Design review of a minibinder against a Rikenellaceae lipocalin-like domain-containing protein

Target sequence: MRWKNLILMLAAIPALCPLQSCDATKEEALLNDLTEGYWREEQDENKLLVRFSGSESLFYYACSGPDKAGRYDAYYDTSIQSYTQYAIDVRNGRLCLLPDAWYDILVLNSTTLTLGTDDGETVKFIKVPAESVTVMSREEYLDKHPETFPEN

Starting binder, 85 residues: MAEKRKVLEVKFLLTEYDPEDPTKPKRKTYRLKFLIPEDAPVDEELLEKATRMALRILRVFRLAKGPNVVLEVLSYRTYPAKDLQ

A model of the two together, with the target as the first chain:
């Protein structure tokens, strides 16, 4: 009986390991959702697509769209391509963009990324599947969209 | 994918003016990274491009708000790009 009670205490410790393994699986799923495809701001005022790539890179593309089929044309400037670093704290549900710019992850799934700022604002992004985006050079983009003023 | 590239890292100063109190602007620094061709010089035109894109990024993430903002380059450096491709 005393030996069985000691074994039960030791077994409780291994039970925590399976929970941690499930948490790692959830972390992997969240990272896959974050890095799959592109994100557009819901209001789309900036006409940017955002892509989380690999473990630390965040890329930005100017774009036009969606067309009636939901497709986007996106471009990068061959002379300069912007990106930032990101870090994710899945355990605490936080995302760091740039040094010292932390956000609460309010929603992250396969279609939606919603971030909360320190001052109580929210910013919502909607997934754009990679197959819906055509990436081209800035020159190709301007040829296709001659009405566009070049900004950078 | 593309030509061999290097990282341009830029330290920016963001100044936000409140039109109700323009004597007390808010200031914060941000570091952003860009990929540029290996042989590209860092000149005024390149830094202006970086600054325009940086401001768009800061607005998307609600770090720069409203119309009364100034974004300035404080310093920059370049170094080899890692496995970013």
């Amino acid at each position: 009986m005393r030996w069985k009670n000691l074994i039960l205490m030791l077994a409780a410790i291994p039970a925590l390991c399976p929970l941690q393994s499930c948490d790692a699986t959830k972390e992997e799923a969240l990272l896959n959702d974050l890095t799959e495809g592109y994100w557009r701001e819901e209001q789309d005022e900036n006409k940017l697509l955002v892509r989380f790539s690999g473990s630390e890179s965040l890329f930005y593309y100017a774009c036009s769209g969606p067309d009636k089929a939901g497709r986007y044309d996106a471009y990068y400037d061959t002379s300069i391509q912007s990106y930032t670093q990101y870090a994710i704290d899945v355990r605490n549900g936080r995302l760091c963009l740039l040094p010292d710019a932390w956000y609460d992850i309010l929603v992250l799934n396969s279609t939606t990324l919603t971030l909360g700022t320190d001052d109580g604002e929210t910013v919502k992004f909607i997934k754009v599947p990679a197959e819906s985006v055509t990436v081209m050079s800035r020159e190709e983009y301007l040829d296709k969209h001659p009405e566009t003023f070049p900004e950078n | 994918m593309a030509e061999k590239r290097k990282v341009l890292e830029v330290k920016f100063l963001l100044t936000e003016y409140d039109p109700e109190d323009p004597t007390k602007p808010k200031r914060k620094t941000y570091r952003l990274k860009f990929l540029i061709p290996e042989d590209a010089p860092v000149d005024e035109e390149l830094l202006e491009k970086a600054t325009r894109m940086a401001l768009r990024i800061l607005r998307v993430f609600r770090l720069a708000k409203g119309p009364n903002v100034v974004l300035e380059v404080l310093s920059y450096r370049t170094y080899p790009a890692k496995d970013l491709q």

The site lay across the target's strands and adjoining loops. Strand 2 of the binder paired with the target backbone at Q81 and Y83. The binder's helix 1 ran from target I80 to a largely hydrophobic surface around L48, Y60, L97 and F125, and the loop after it met the target's acidic E41, D119 and E121. All structures and binding outcomes here are computed predictions, with no affinity measurements behind them.

Each variant was made from the best design so far, called the reference, and compared with it. Swaps always refer to binder residues.

K65->R was predicted to be neutral. Lysine in this loop formed salt bridges with target D119 and E121, and arginine kept them while resting more closely against E121. Either positive side chain appeared to suit the acidic patch.

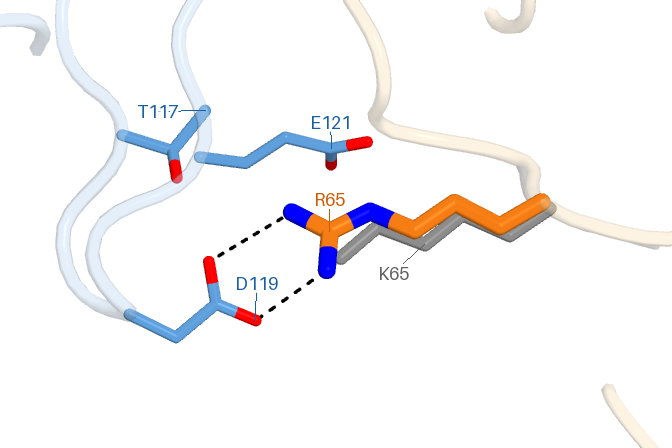
K65->R near target T117, D119 and E121, with the old side chain gray, the new one orange and target residues blue. Throughout, dashed lines are the polar contacts of just the one model drawn; only those that persist from model to model count as bonds in the text.

L35->Y left the modelled interface about as good as before. This strand 2 position kept its backbone hydrogen bond to target Q81 and its contact with Y83, and the ring also reached target F59. Binder L84 lost touch with Y83, however, so the added contact may have been offset.

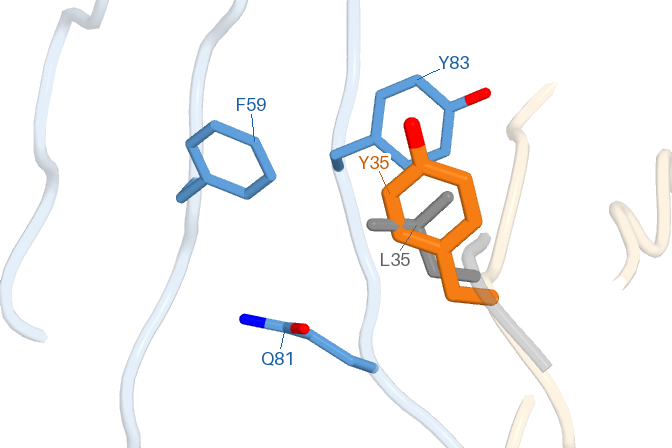
L35->Y beside target F59, Q81 and Y83.

L46->I was expected neither to help nor to hurt. Leucine in helix 1 had touched target I80, whereas isoleucine touched the neighboring S79. The differently branched side chain simply met another part of the same target loop.

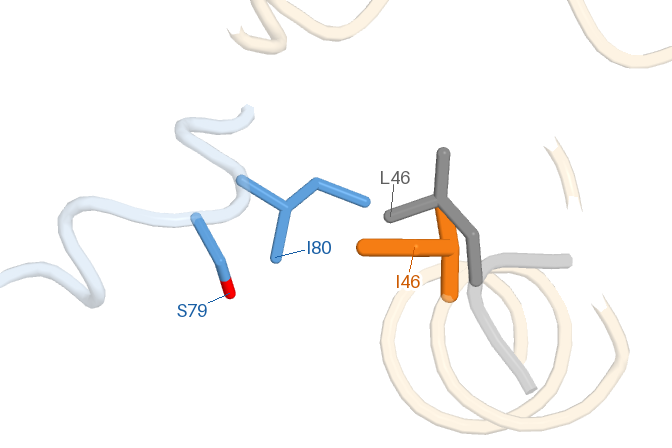
L46->I beside target S79 and I80.

Together, K33->V, R56->Q and R62->K gave no predicted change. On strand 2, valine kept the backbone pairing and side-chain contact with target Y83 but gave up target Q85. In helix 1, glutamine preserved arginine's contact with target L48 and its hydrogen bond to the N46 backbone. In the loop, lysine stayed against target V123 without the salt bridge to E41. The lost polar contacts seemed dispensable, although new contacts from binder M53 and V60 could have compensated.

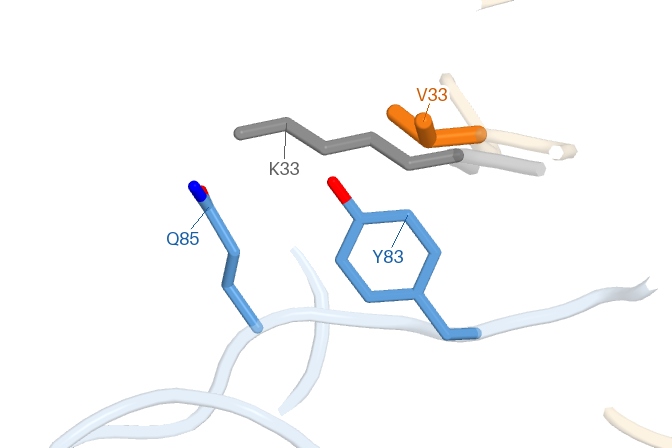
K33->V beside target Y83 and Q85.

With L46->W, predicted binding stayed level. Tryptophan covered target S79 as well as the I80 that leucine had touched. There was room for a large ring here, but no evident reward for it.

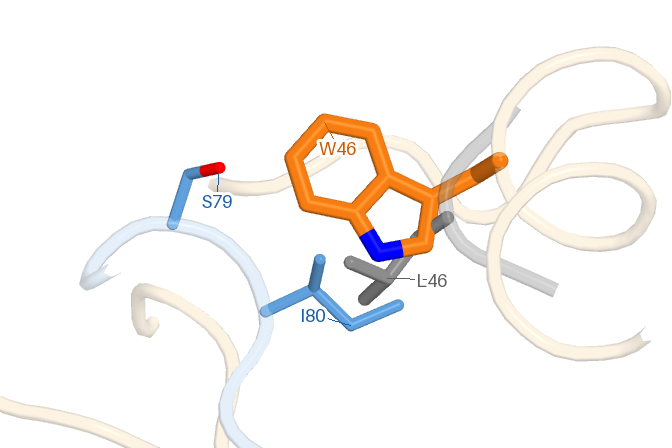
L46->W beside target S79 and I80.

L35->Q was predicted to make no real difference. Like leucine, glutamine paired with the backbone of target Q81 and lay against Y83. Its methylene groups probably supplied enough surface for the ring despite the polar tip.

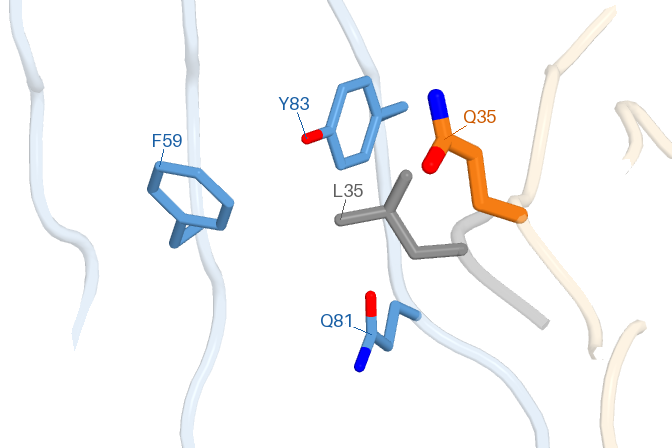
L35->Q near target F59, Q81 and Y83.

R62->Q was neutral in the predictions. The loop residue exchanged its salt bridge with target E41 for a hydrogen bond to the T122 backbone, while staying against V123. As with the lysine tried here, the V123 contact persisted and the salt bridge appeared optional.

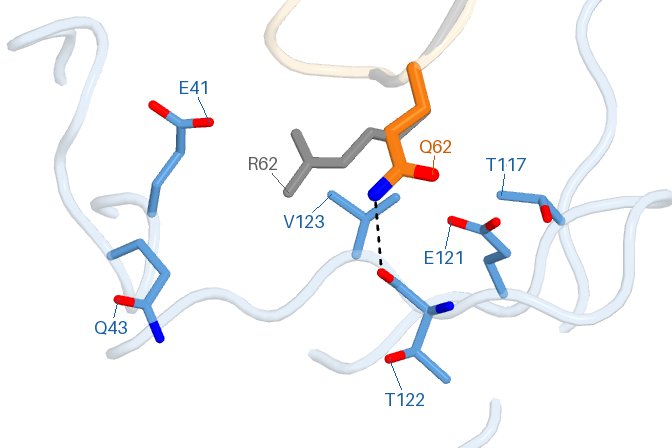
R62->Q among target E41, Q43, T117, E121, T122 and V123.

L35->K brought neither a predicted gain nor a loss. The backbone bond to target Q81 and the contact with Y83 both survived. Lysine's aliphatic stem could plausibly stand in for leucine, with its charge left toward solvent.

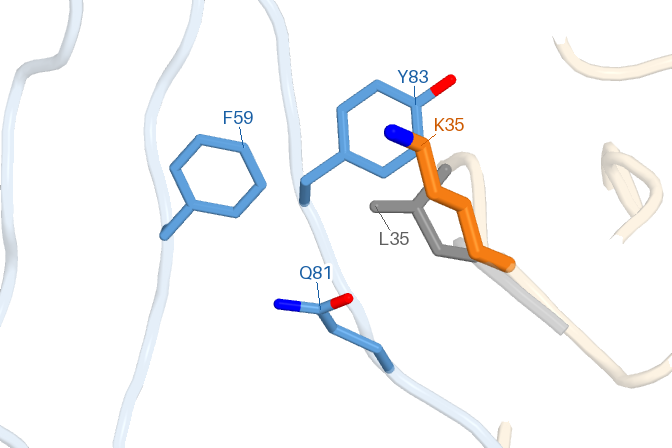
L35->K near target F59, Q81 and Y83.

After L84->I, the design was expected to bind about as well as the reference. Near the binder's C-terminus, leucine had touched target Y83, and isoleucine added F59. The extra hydrophobic contact did not translate into an advantage.

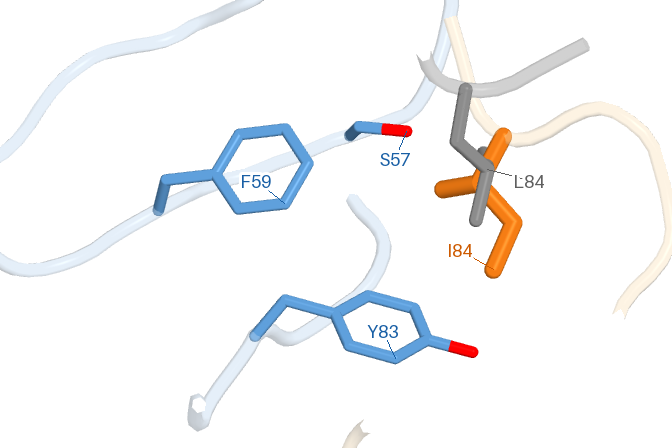
L84->I near target S57, F59 and Y83.

P37->G was also predicted to be neutral. Proline at the end of strand 2 had rested on target S79, which glycine only grazed. Neither that contact nor proline's rigidity seemed to matter much. The starting design remained the reference.

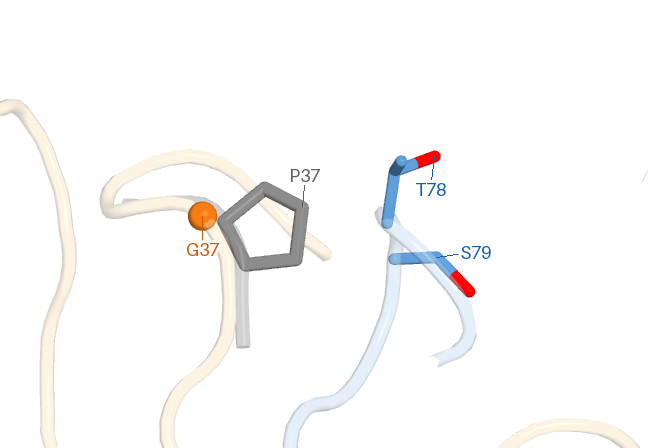
P37->G beside target T78 and S79.

A50->F produced a predicted gain. Alanine in helix 1 had scarcely reached target I80, while phenylalanine lay directly against it. Binder I36 and L46 lost their contacts with I80 and F34 lost target Q81, while binder P37 gained target T78 and M53 gained L48. The likely benefit was that a broad nonpolar ring covered the isoleucine better than the earlier arrangement had. This variant became the reference.

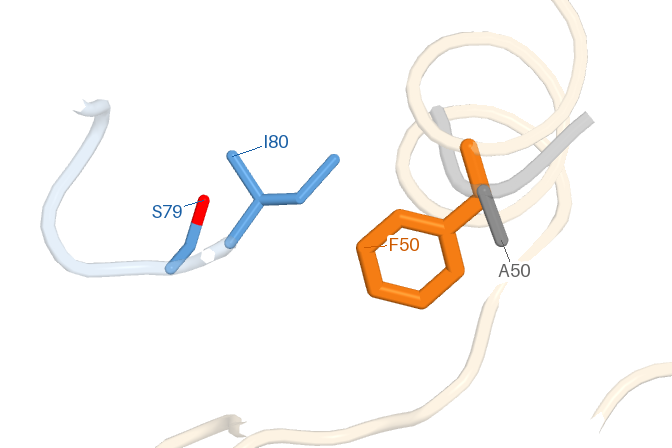
A50->F beside target S79 and I80.

L32->Y was predicted to be deleterious. Both side chains touched target T84 and L98 from strand 2, so the local contacts did not explain the result. Elsewhere, binder R56 lost target L48, P37 lost T78, and K82 lost a salt bridge that it made with target E56 in the reference. The larger, more polar ring may have shifted how the binder sat.

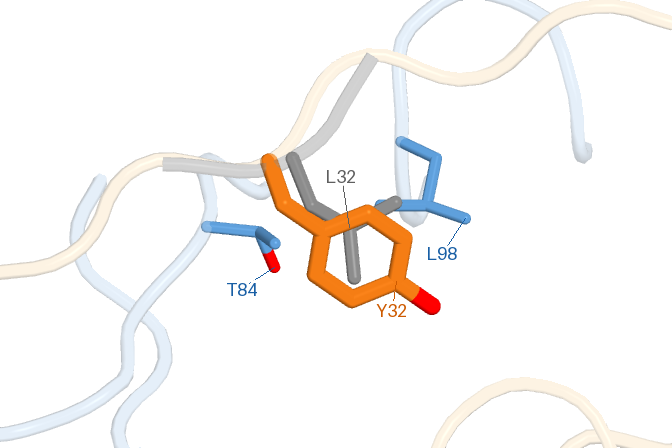
L32->Y beside target T84 and L98.

The modelled interface deteriorated when R31->Y, L35->F and F61->M were combined. Position 31 on strand 2 remained marginal, skimming target P99 before and T84, L98 and P99 afterward. F35 kept leucine's contacts and added side-chain contact with target Q81. At the end of helix 1, M61 retained target L97, F125 and the backbone bond to Y103, and now leaned on Y103 too, but no longer reached L58 or Y60. The binder's K33 and K82 also lost their bonds to target Q85 and E56. Poorer filling of the hydrophobic pocket at position 61 was a plausible cause, but no variant isolated it.

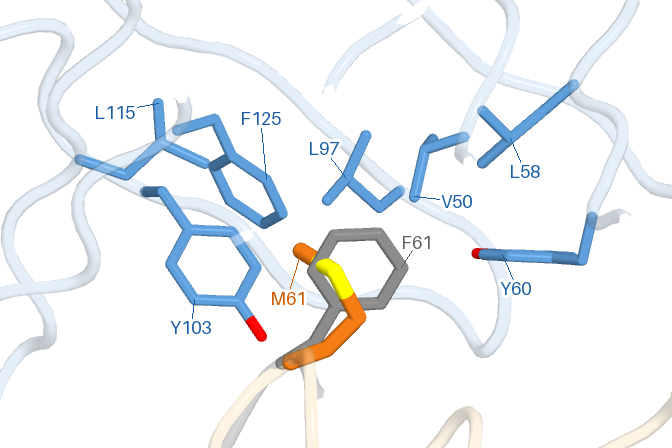
F61->M among target V50, L58, Y60, L97, Y103, L115 and F125.

L35->A was expected to give a weaker binder. The backbone bond to target Q81 remained, but alanine could not reach Y83, and the contacts of binder P37 with target T78 and of K82 with E56 disappeared. Tyrosine, glutamine and lysine had all reached Y83 and been tolerated, albeit on the earlier reference. That suggested side-chain reach mattered here more than chemical class.

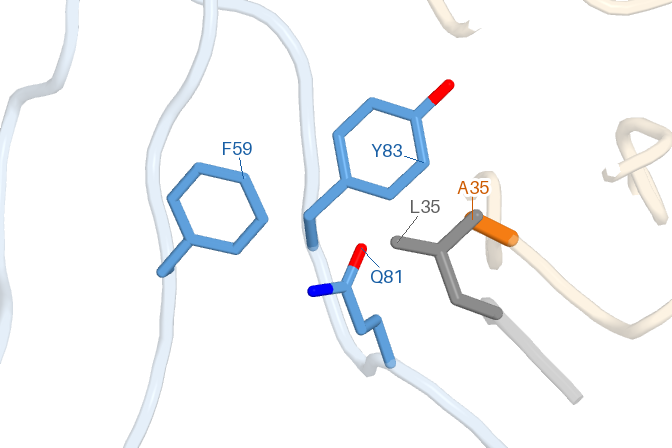
L35->A near target F59, Q81 and Y83.

M53->L, L63->G and K82->Q together caused a large predicted loss. In the reference, M53 in helix 1 touched target L48, while in the loops L63 touched target A101 and K82 formed its salt bridge with E56. The variant could not be placed reliably on the target, so there were no new contacts to interpret. Glycine may have loosened the loop after the helix, but any of the swaps could have contributed.

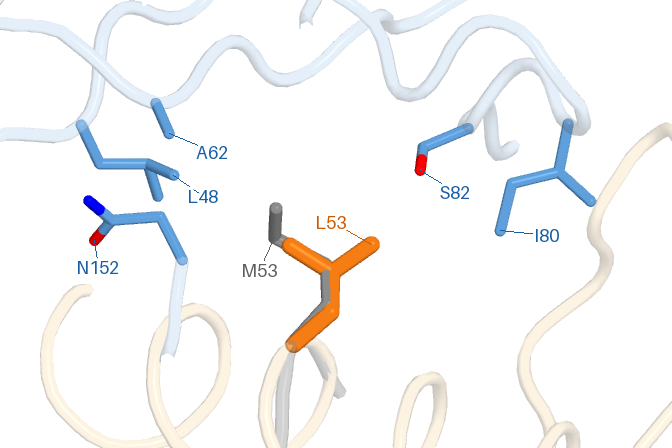
M53->L with target L48, A62, I80, S82 and N152.

With F34->G, M53->F and R59->A, the modelled interface improved. On strand 2, F34 had rested on target S82, and glycine only brushed that strand. In helix 1, M53 had touched target L48, whereas F53 spanned L48, Y60, S82 and N152. Position 59, also in the helix, hardly met target N46 in either form. Binder I36 and L46 regained target I80, and K49 hydrogen-bonded to S79. Removing one ring may have made room for another that reached further across the target, though the swaps were not tested separately. All three were carried into the new reference.

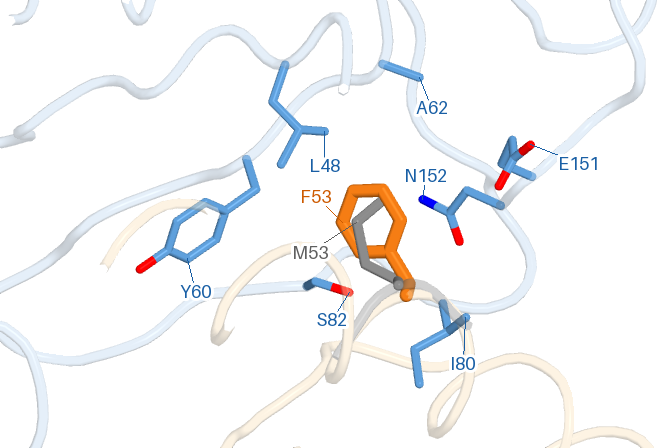
M53->F among target L48, Y60, A62, I80, S82, E151 and N152.

V60->M was predicted to be beneficial. Valine in helix 1 touched target N46, L48 and F125, and methionine kept these while extending to V50 and Y60. Binder F61 also gained contact with target L98. The longer, flexible side chain probably filled hydrophobic space that valine had left open, and this variant became the reference.

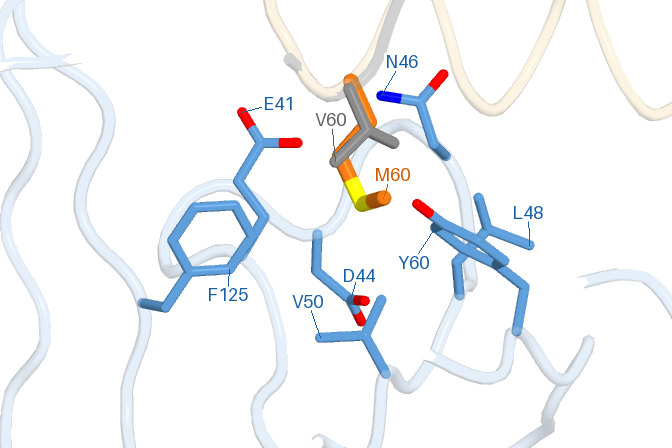
V60->M among target E41, D44, N46, L48, V50, Y60 and F125.

K65->R, made on this reference, was again predicted to be neutral. The salt bridges to target D119 and E121 persisted, and binder R62 added one to E121. The additional charge pairing brought no clear advantage, so lysine stayed.

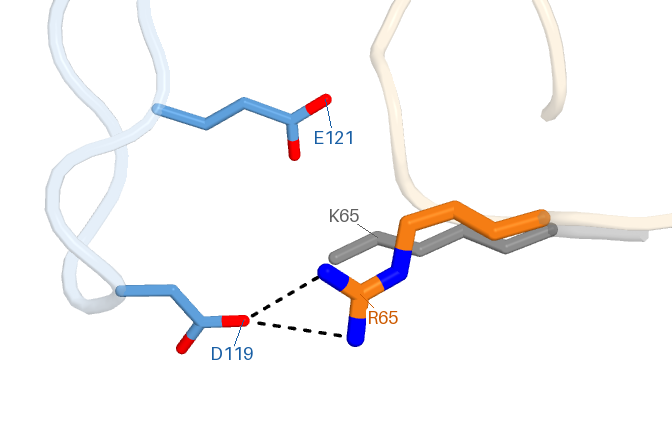
K65->R beside target D119 and E121.

The best design overall carried F34->G, A50->F, M53->F, R59->A and V60->M. It was expected to be a far stronger binder than the starting design, and its interface was predicted with confidence.

Final binder: MAEKRKVLEVKFLLTEYDPEDPTKPKRKTYRLKGLIPEDAPVDEELLEKFTRFALRILAMFRLAKGPNVVLEVLSYRTYPAKDLQ

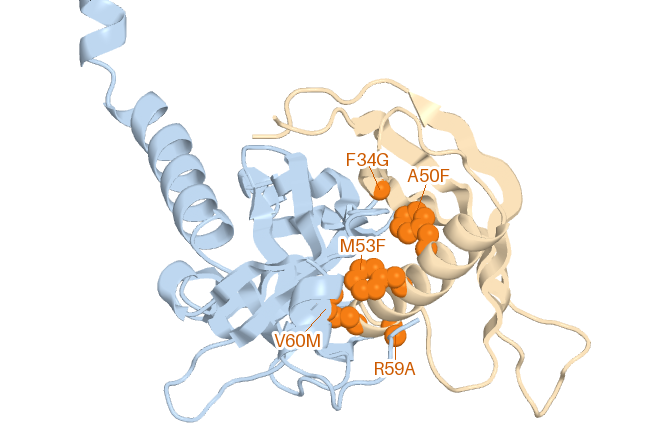
The whole final complex, with the target pale blue, the binder pale orange and side chains that differ from the start as orange spheres.

For this target, the predictions favored a paired strand beside a helix bearing large nonpolar side chains. On the helix, the clearest evidence supported phenylalanine at binder position 50 against target I80, and methionine at 60 reaching target V50 and Y60. Phenylalanine at 53, across target L48, Y60 and S82, was favored in company with glycine at 34 and alanine at 59. Binder F61, against target Y60, L97, L98 and F125, looked worth keeping, though it was changed only in a combination.

On the strand, the favored designs kept the backbone bonds from binder positions 33 and 35 to target Y83 and Q81. Position 35 appeared to need a side chain long enough to reach Y83, whether polar or nonpolar, and leucine was preferred to tyrosine at 32, beside target L98. Lysine and arginine served equally at 65 against target D119 and E121, although an uncharged residue was never tried there. Binder positions 37, 46, 62 and 84 tolerated the swaps tested without predicted benefit. The predictions argued against alanine at 35, tyrosine at 32, the combination of R31->Y, L35->F and F61->M, and most strongly the combination of M53->L, L63->G and K82->Q.